# Variants of a minibinder against the putative HNH nuclease YajD

The target was the putative HNH nuclease YajD from Macrococcus.

Target sequence: MSFFIGVIRVALYNQCAKTMCRELVEKPHKYCEKHRKDTTEREYNKNRYKYSKEYLAFYNSAIWRKKRNKIKRRDNYQCQRCKCNGIITVGTVVDHIIPTKVNWDKRLDDDNLQLLCQSCHNVKTREDEKKYKI

Starting binder sequence: MEEFLKWLAENDITPEDGLRFLLNLIKYFKRLAKEEPDLKEEYEKEAKQFTEAYKEYVKRYRAMKAAQ

Modelled complex:
Amino acid sequence: MSFFIGVIRVALYNQCAKTMCRELVEKPHKYCEKHRKDTTEREYNKNRYKYSKEYLAFYNSAIWRKKRNKIKRRDNYQCQRCKCNGIITVGTVVDHIIPTKVNWDKRLDDDNLQLLCQSCHNVKTREDEKKYKI
Amino acid sequence: MEEFLKWLAENDITPEDGLRFLLNLIKYFKRLAKEEPDLKEEYEKEAKQFTEAYKEYVKRYRAMKAAQ
């Protein structure tokens, strides 16, 4: 199979490294945008970017803000872990009992939401990382 | 609010801790009103409601101490 490279401006462009592709790409890229998903490193980075973008969009959403404020009122603005220990602390973080990374479909379920202070949230986050390997 | 005051009494929370919680909560709502201006009116309403709860708690505490 021959690679027929059309006229290329050598100083500024590479030819896409995909077999039989004739697209020119600006250096230092090795693949055109169409074929960048064919690299393992590119696919890994693309998936990480897409994943974080979806989570950012959710946490910035009006529906999440409305739910968050509902849960704060439901929990009487008290940290629920502190409350269970007989300690009264203002809660400031609405926590997913089952993390969104573990079960996305429960992200808006009232039963999966609790108000925590920052300290208890940090502790719970570390517990979740160990429990769910996330 | 009445459930909160009941919880304080049932859980041996000192009046000082209860008052501190209410003051911290009022402060928190005032901060939220600045941070989320599209919800400013709602947060200011909450701050006002907890200010009234603070006043009622102080009133009940003073009445209880006077009865002792």

All structures and binding outcomes described here were predicted by computation, and none was measured.

(1) Tyr28Phe, in the binder's second helix, was predicted to bind worse than the starting design, which remained the template. Tyr28 had hydrogen-bonded to target Lys72 and rested against target Val90 and Thr92. Phenylalanine, which lacks the hydroxyl, kept only the Thr92 contact. The cost may have come from losing the hydrogen bond and the Val90 packing together.

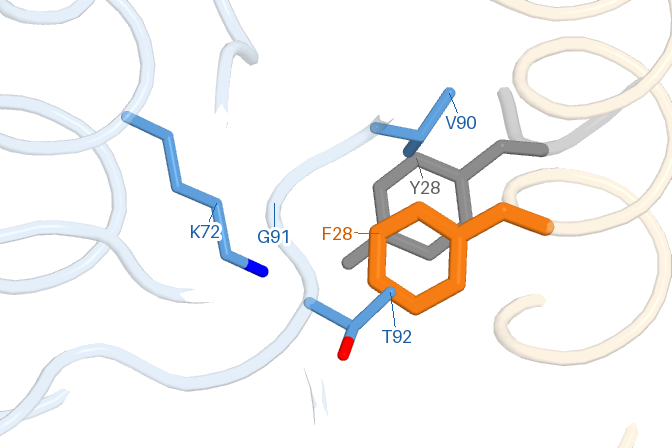
Tyr28Phe is shown with the old side chain in gray, the new one in orange, and target Lys72, Val90, Gly91 and Thr92 in blue. Each close-up shows one of several predicted models, with close polar atoms joined by dashes; only those that persist from model to model count as bonds in the text.

(2) Asp17Val, also in the second helix, was predicted to diminish binding and was dropped. Aspartate had only grazed target Ile88, whereas valine packed against it. Elsewhere, however, binder Glu36 and Asp38 lost their salt bridges to target Arg68 and Arg65, respectively. The new hydrophobic contact may have come with a less favorable seating of the binder.

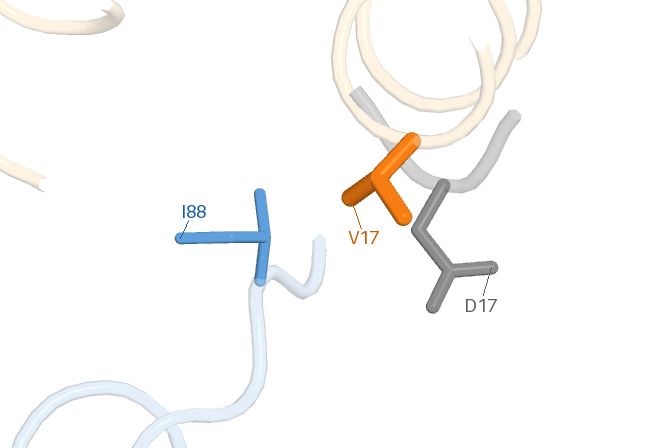
Asp17Val is shown beside target Ile88.

(3) With Asp17Tyr and Phe21Tyr together, the modelled interaction became much weaker, and the template was kept. Asp17 had been peripheral, but Phe21 had reached from the second helix to target Gln78, Ile88, Thr89 and Val90. The variant could not be placed reliably on the target, so its contacts were unknown. Either added bulk at position 17 or a hydroxyl in the closely packed site at 21 could have been responsible.

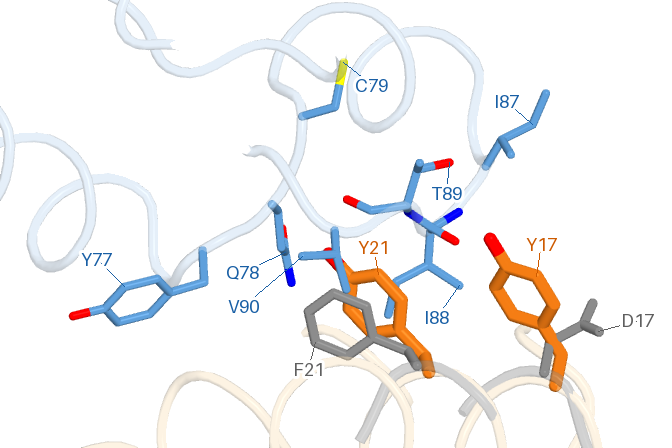
Asp17Tyr and Phe21Tyr are laid onto the template's pose, near target Tyr77, Gln78, Ile88, Thr89 and Val90.

(4) Phe21Lys with Phe29Leu was predicted to destabilize the complex greatly and was not adopted. No dependable binding geometry emerged. In the template, Phe29 had leaned from the second helix onto target Tyr77, while Phe21 had covered the patch around target Ile88 and Val90. A flexible, charged lysine plausibly suited that largely nonpolar patch poorly, although this variant alone did not separate the changes.

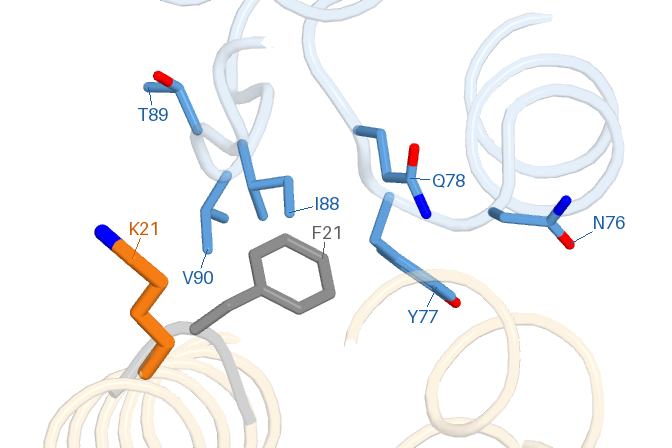
Phe21Lys is shown with target Asn76, Tyr77, Gln78, Ile88, Thr89 and Val90.

(5) Phe29Leu alone was predicted to bind far better and became the template. Leucine packed against target Tyr77, as phenylalanine had, and the new contacts arose in the binder's third helix. There, Glu42 gained packing against target Arg73, and Glu46 formed a salt bridge to Arg73 and a hydrogen bond to Tyr77. The smaller side chain may have let that helix settle more favorably in this setting. The result also pointed to Lys21 as the liability in variant 4.

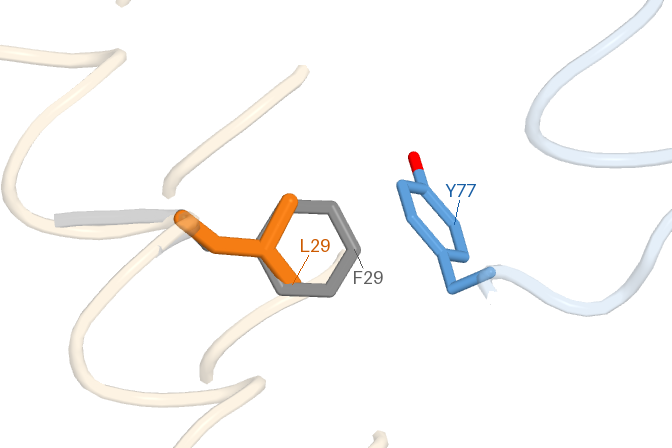
Phe29Leu is shown beside target Tyr77, with the previous binder laid onto the new pose.

(6) Combining Leu25Phe with Tyr43Arg was predicted to diminish binding sharply, and neither change was retained. Binder Leu25 had sat against target Tyr77 and Val90, while Tyr43, in the third helix, had only brushed target Arg68 and Asn69. The variant's placement was too uncertain to assign contacts. Crowding by the larger ring and charge repulsion near target Arg68 were both possible causes.

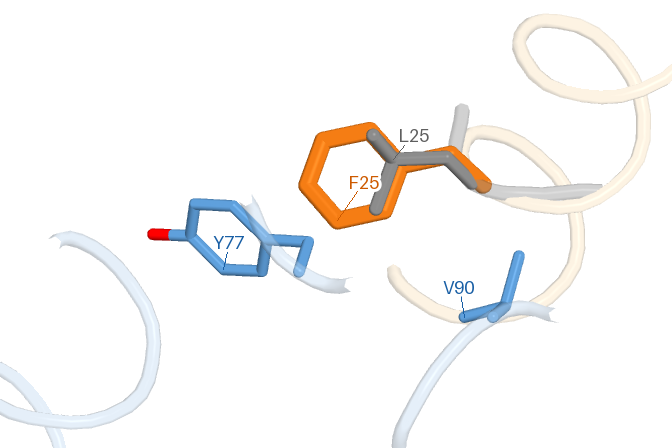
Leu25Phe is shown with target Tyr77 and Val90.

(7) Leu29Phe with Ala33Met left predicted binding about the same, so the template stood. The restored phenylalanine still met target Tyr77, and binder position 33 made no lasting target contact with either side chain. Binder Glu42 lost its packing against target Arg73, and Glu46 lost its salt bridge to the same residue. Variant 5 would have suggested a large penalty. Met33 may have compensated, but the contacts did not show how.

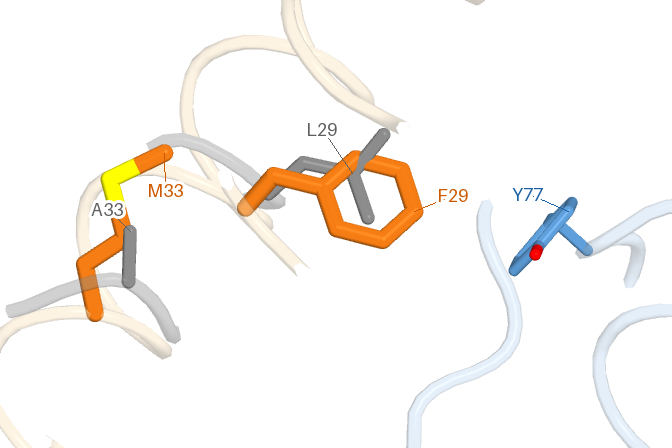
Leu29Phe and Ala33Met are shown with target Tyr77.

(8) Ile13Ala, in the loop after the binder's first helix, made little difference to the modelled interaction and was not carried forward. Alanine still reached target Ile88, suggesting that a large side chain was unnecessary here. Binder Trp7 and Asn11 gained hydrogen bonds to target Gln78, and Tyr28 gained one to the backbone of target Thr92. These gains may have been offset as binder Trp7, Glu42 and Glu46 lost packing against target Lys83, Arg73 and Tyr77, respectively.

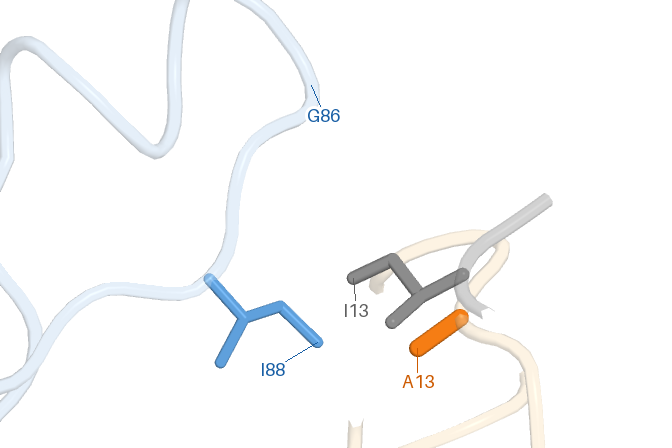
Ile13Ala is shown near target Gly86 and Ile88.

(9) Phe4Ile with Gly18Val was predicted to boost binding, and both changes entered the template. In the first helix, Phe4 had lain against target Ile88, whereas Ile4 met target Asn76. Binder Tyr28 also gained a hydrogen bond to the backbone of target Thr92. Position 18 had no persistent target contact before or after, though replacing a flexible glycine might have firmed up the second helix. Neither change could be credited separately.

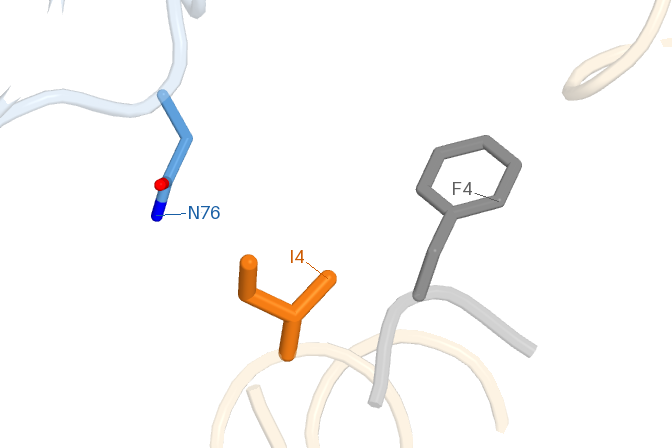
Phe4Ile is shown beside target Asn76, with the previous binder laid onto the new pose.

(10) The variant carrying Leu29Phe and Phe50Tyr was predicted to bind far worse and was set aside. Phe29 maintained contact with target Tyr77, but Tyr50, in the third helix, scarcely reached the ring that Phe50 had packed against. Binder Glu46 also lost both its hydrogen bond and its packing with Tyr77. The pair appeared to disturb the fit around this target tyrosine, although each change's share was unresolved.

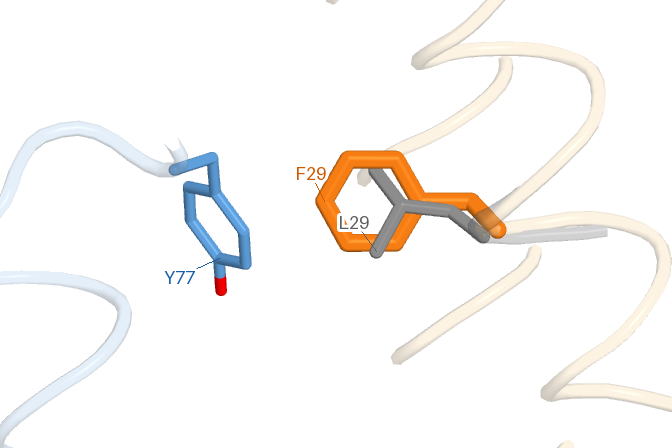
Leu29Phe is shown next to target Tyr77.

(11) Tyr28Phe, repeated on the current template, left predicted binding essentially unchanged and was not kept. The hydrogen bonds to target Lys72 and the Thr92 backbone disappeared, but the ring stayed against both target Val90 and Thr92. Because the Val90 contact had been lost in variant 1, the comparison suggested that the hydroxyl was dispensable as long as the ring remained well seated.

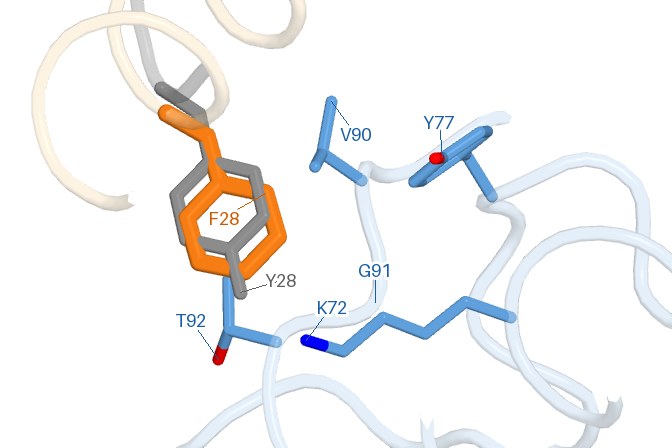
Tyr28Phe is shown with target Lys72, Tyr77, Val90, Gly91 and Thr92.

(12) Phe21Tyr with Tyr28Glu weakened the modelled interaction, leaving the template in place. Tyr21 kept contact with target Ile88, Thr89 and Val90 and hydrogen-bonded to the backbone of target Asn76, but gave up packing against target Tyr77 and Gln78. Glu28 still lay against target Val90 and Thr92, without the tyrosine's hydrogen bonds or a salt bridge to target Lys72. Reduced packing at position 21, a charge replacing the ring at 28, or both could have accounted for the decline.

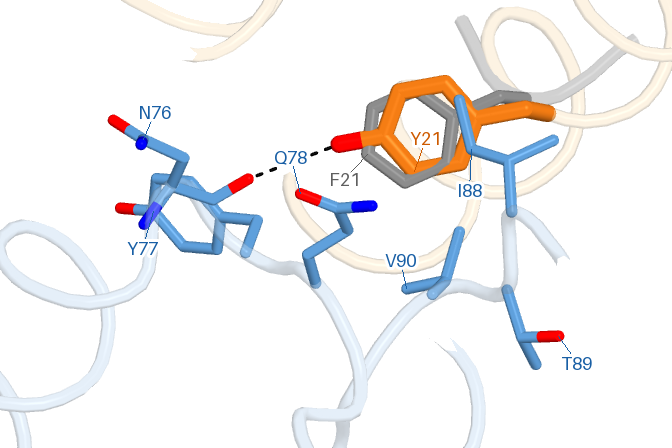
Phe21Tyr is shown among target Asn76, Tyr77, Gln78, Ile88, Thr89 and Val90.

(13) Asn24Glu, in the second helix, was predicted to bind about as well as the template and was not adopted. Both side chains only skimmed target Val90. The added charge apparently found neither a partner nor a conflict at this marginal position.

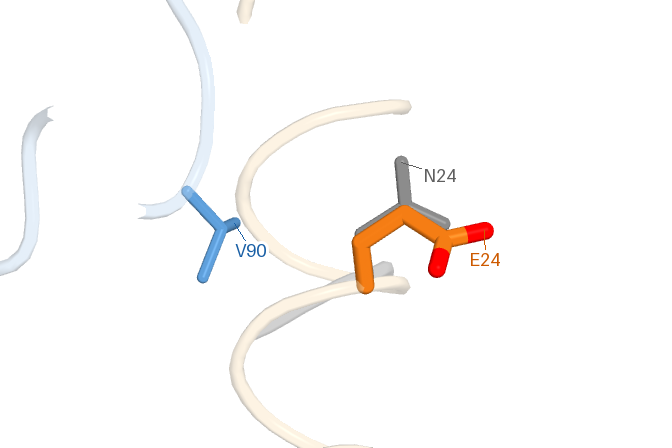
Asn24Glu is shown near target Val90.

(14) Glu42Asp had no appreciable effect on the predicted stability of the complex, and the template was retained. Aspartate, shorter by one methylene group, lost the salt bridge to target Arg73 and made no consistent contact in its place. Binder Glu46 also paired with Arg73, which may have made the bridge from position 42 redundant.

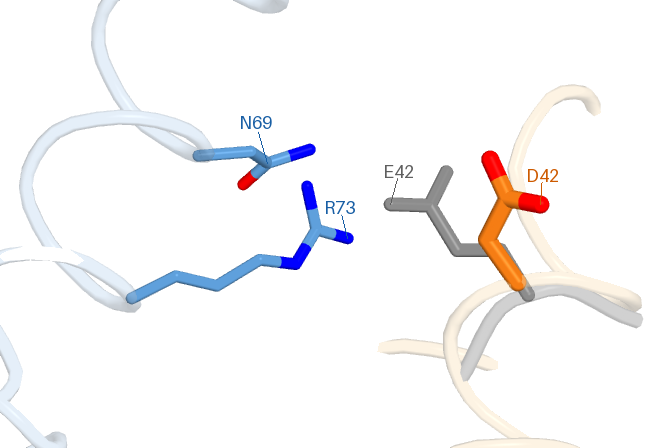
Glu42Asp is shown with target Asn69 and Arg73.

(15) After Asp38Gln, in the loop between the second and third helices, the modelled interaction was about as strong as before, and the change was dropped. Neutral glutamine gave up the salt bridge to target Arg65 and found no regular partner. Surface salt bridges often contribute little, and binder Glu36, which also paired with Arg65 in the template, may have sufficed.

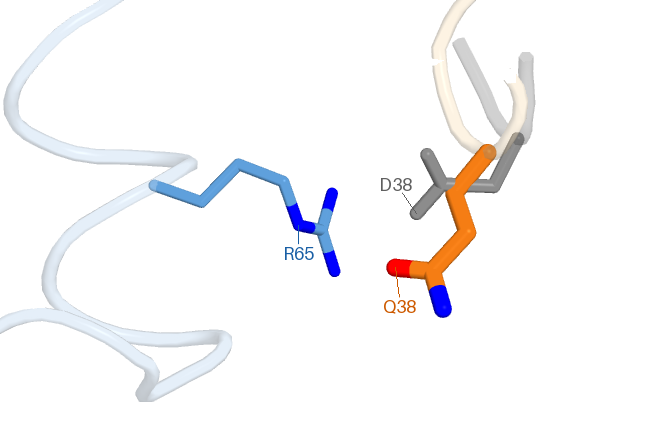
Asp38Gln is shown beside target Arg65.

(16) Leu25Ile with Leu29Trp was predicted to destabilize the complex severely and was rejected. Both binder leucines had packed against target Tyr77, and Leu25 also against target Val90. The variant had no trustworthy bound arrangement from which to read contacts. Bulky tryptophan may have crowded Tyr77, or beta-branched isoleucine may have fitted the helix and its site less well.

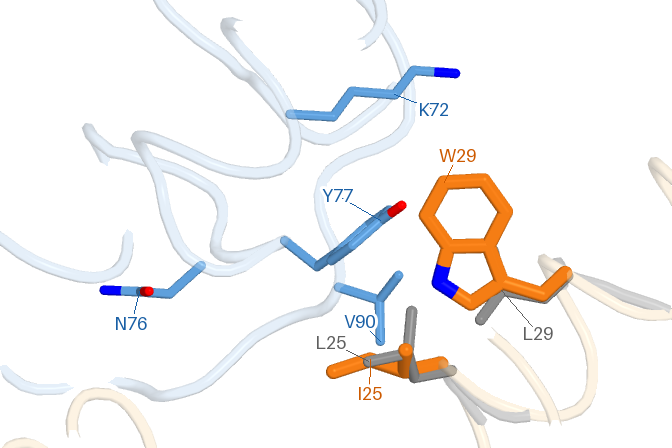
Leu25Ile and Leu29Trp are laid onto the template's pose, near target Lys72, Asn76, Tyr77 and Val90.

The best design was variant 9, which carried Phe4Ile, Gly18Val and Phe29Leu. It was predicted to bind far better than the starting design, and its interface was modelled with confidence.

Final binder sequence: MEEILKWLAENDITPEDVLRFLLNLIKYLKRLAKEEPDLKEEYEKEAKQFTEAYKEYVKRYRAMKAAQ

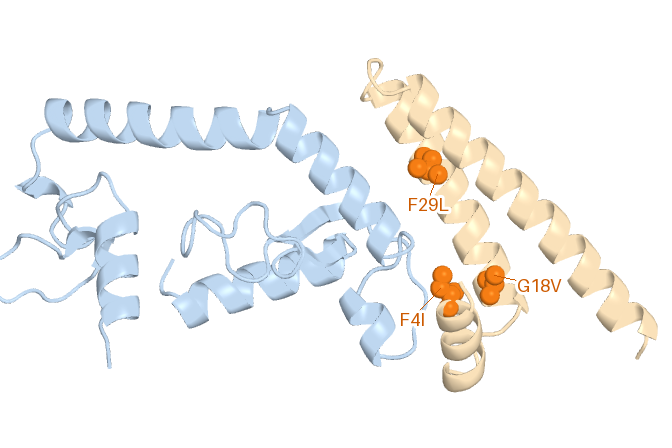
The whole final complex is shown with the target in pale blue, the binder in pale orange, and the Phe4Ile, Gly18Val and Phe29Leu side chains as orange spheres.

Overall, the predictions favored a closely fitted hydrophobic face over target Tyr77 and the stretch from Ile88 to Thr92. The binder supplied it with phenylalanines at 21 and 50, leucines at 25 and 29, and an aromatic ring at 28, where tyrosine was the safer choice. Leu29 gave the only gain traced to a single change, although phenylalanine was tolerated there alongside Met33. Ile4 and Val18 were favored as a pair, and binder Trp7 extended the interface over target Lys83 and Gly86 to Ile88.

Beside this face, acidic binder residues met target Arg65, Arg68 and Arg73, with binder Glu46 engaging both Arg73 and Tyr77. The salt bridges from binder positions 38 and 42 were individually dispensable, and positions 13 and 24 tolerated the changes tried. The predictions argued against a charged side chain at 21. They also disfavored every variant with tyrosine at 21 or 50, tryptophan at 29, or a replacement for Leu25, though that evidence came only from paired changes. Extra hydrophobic contact did not by itself improve predicted binding, as valine at 17 showed.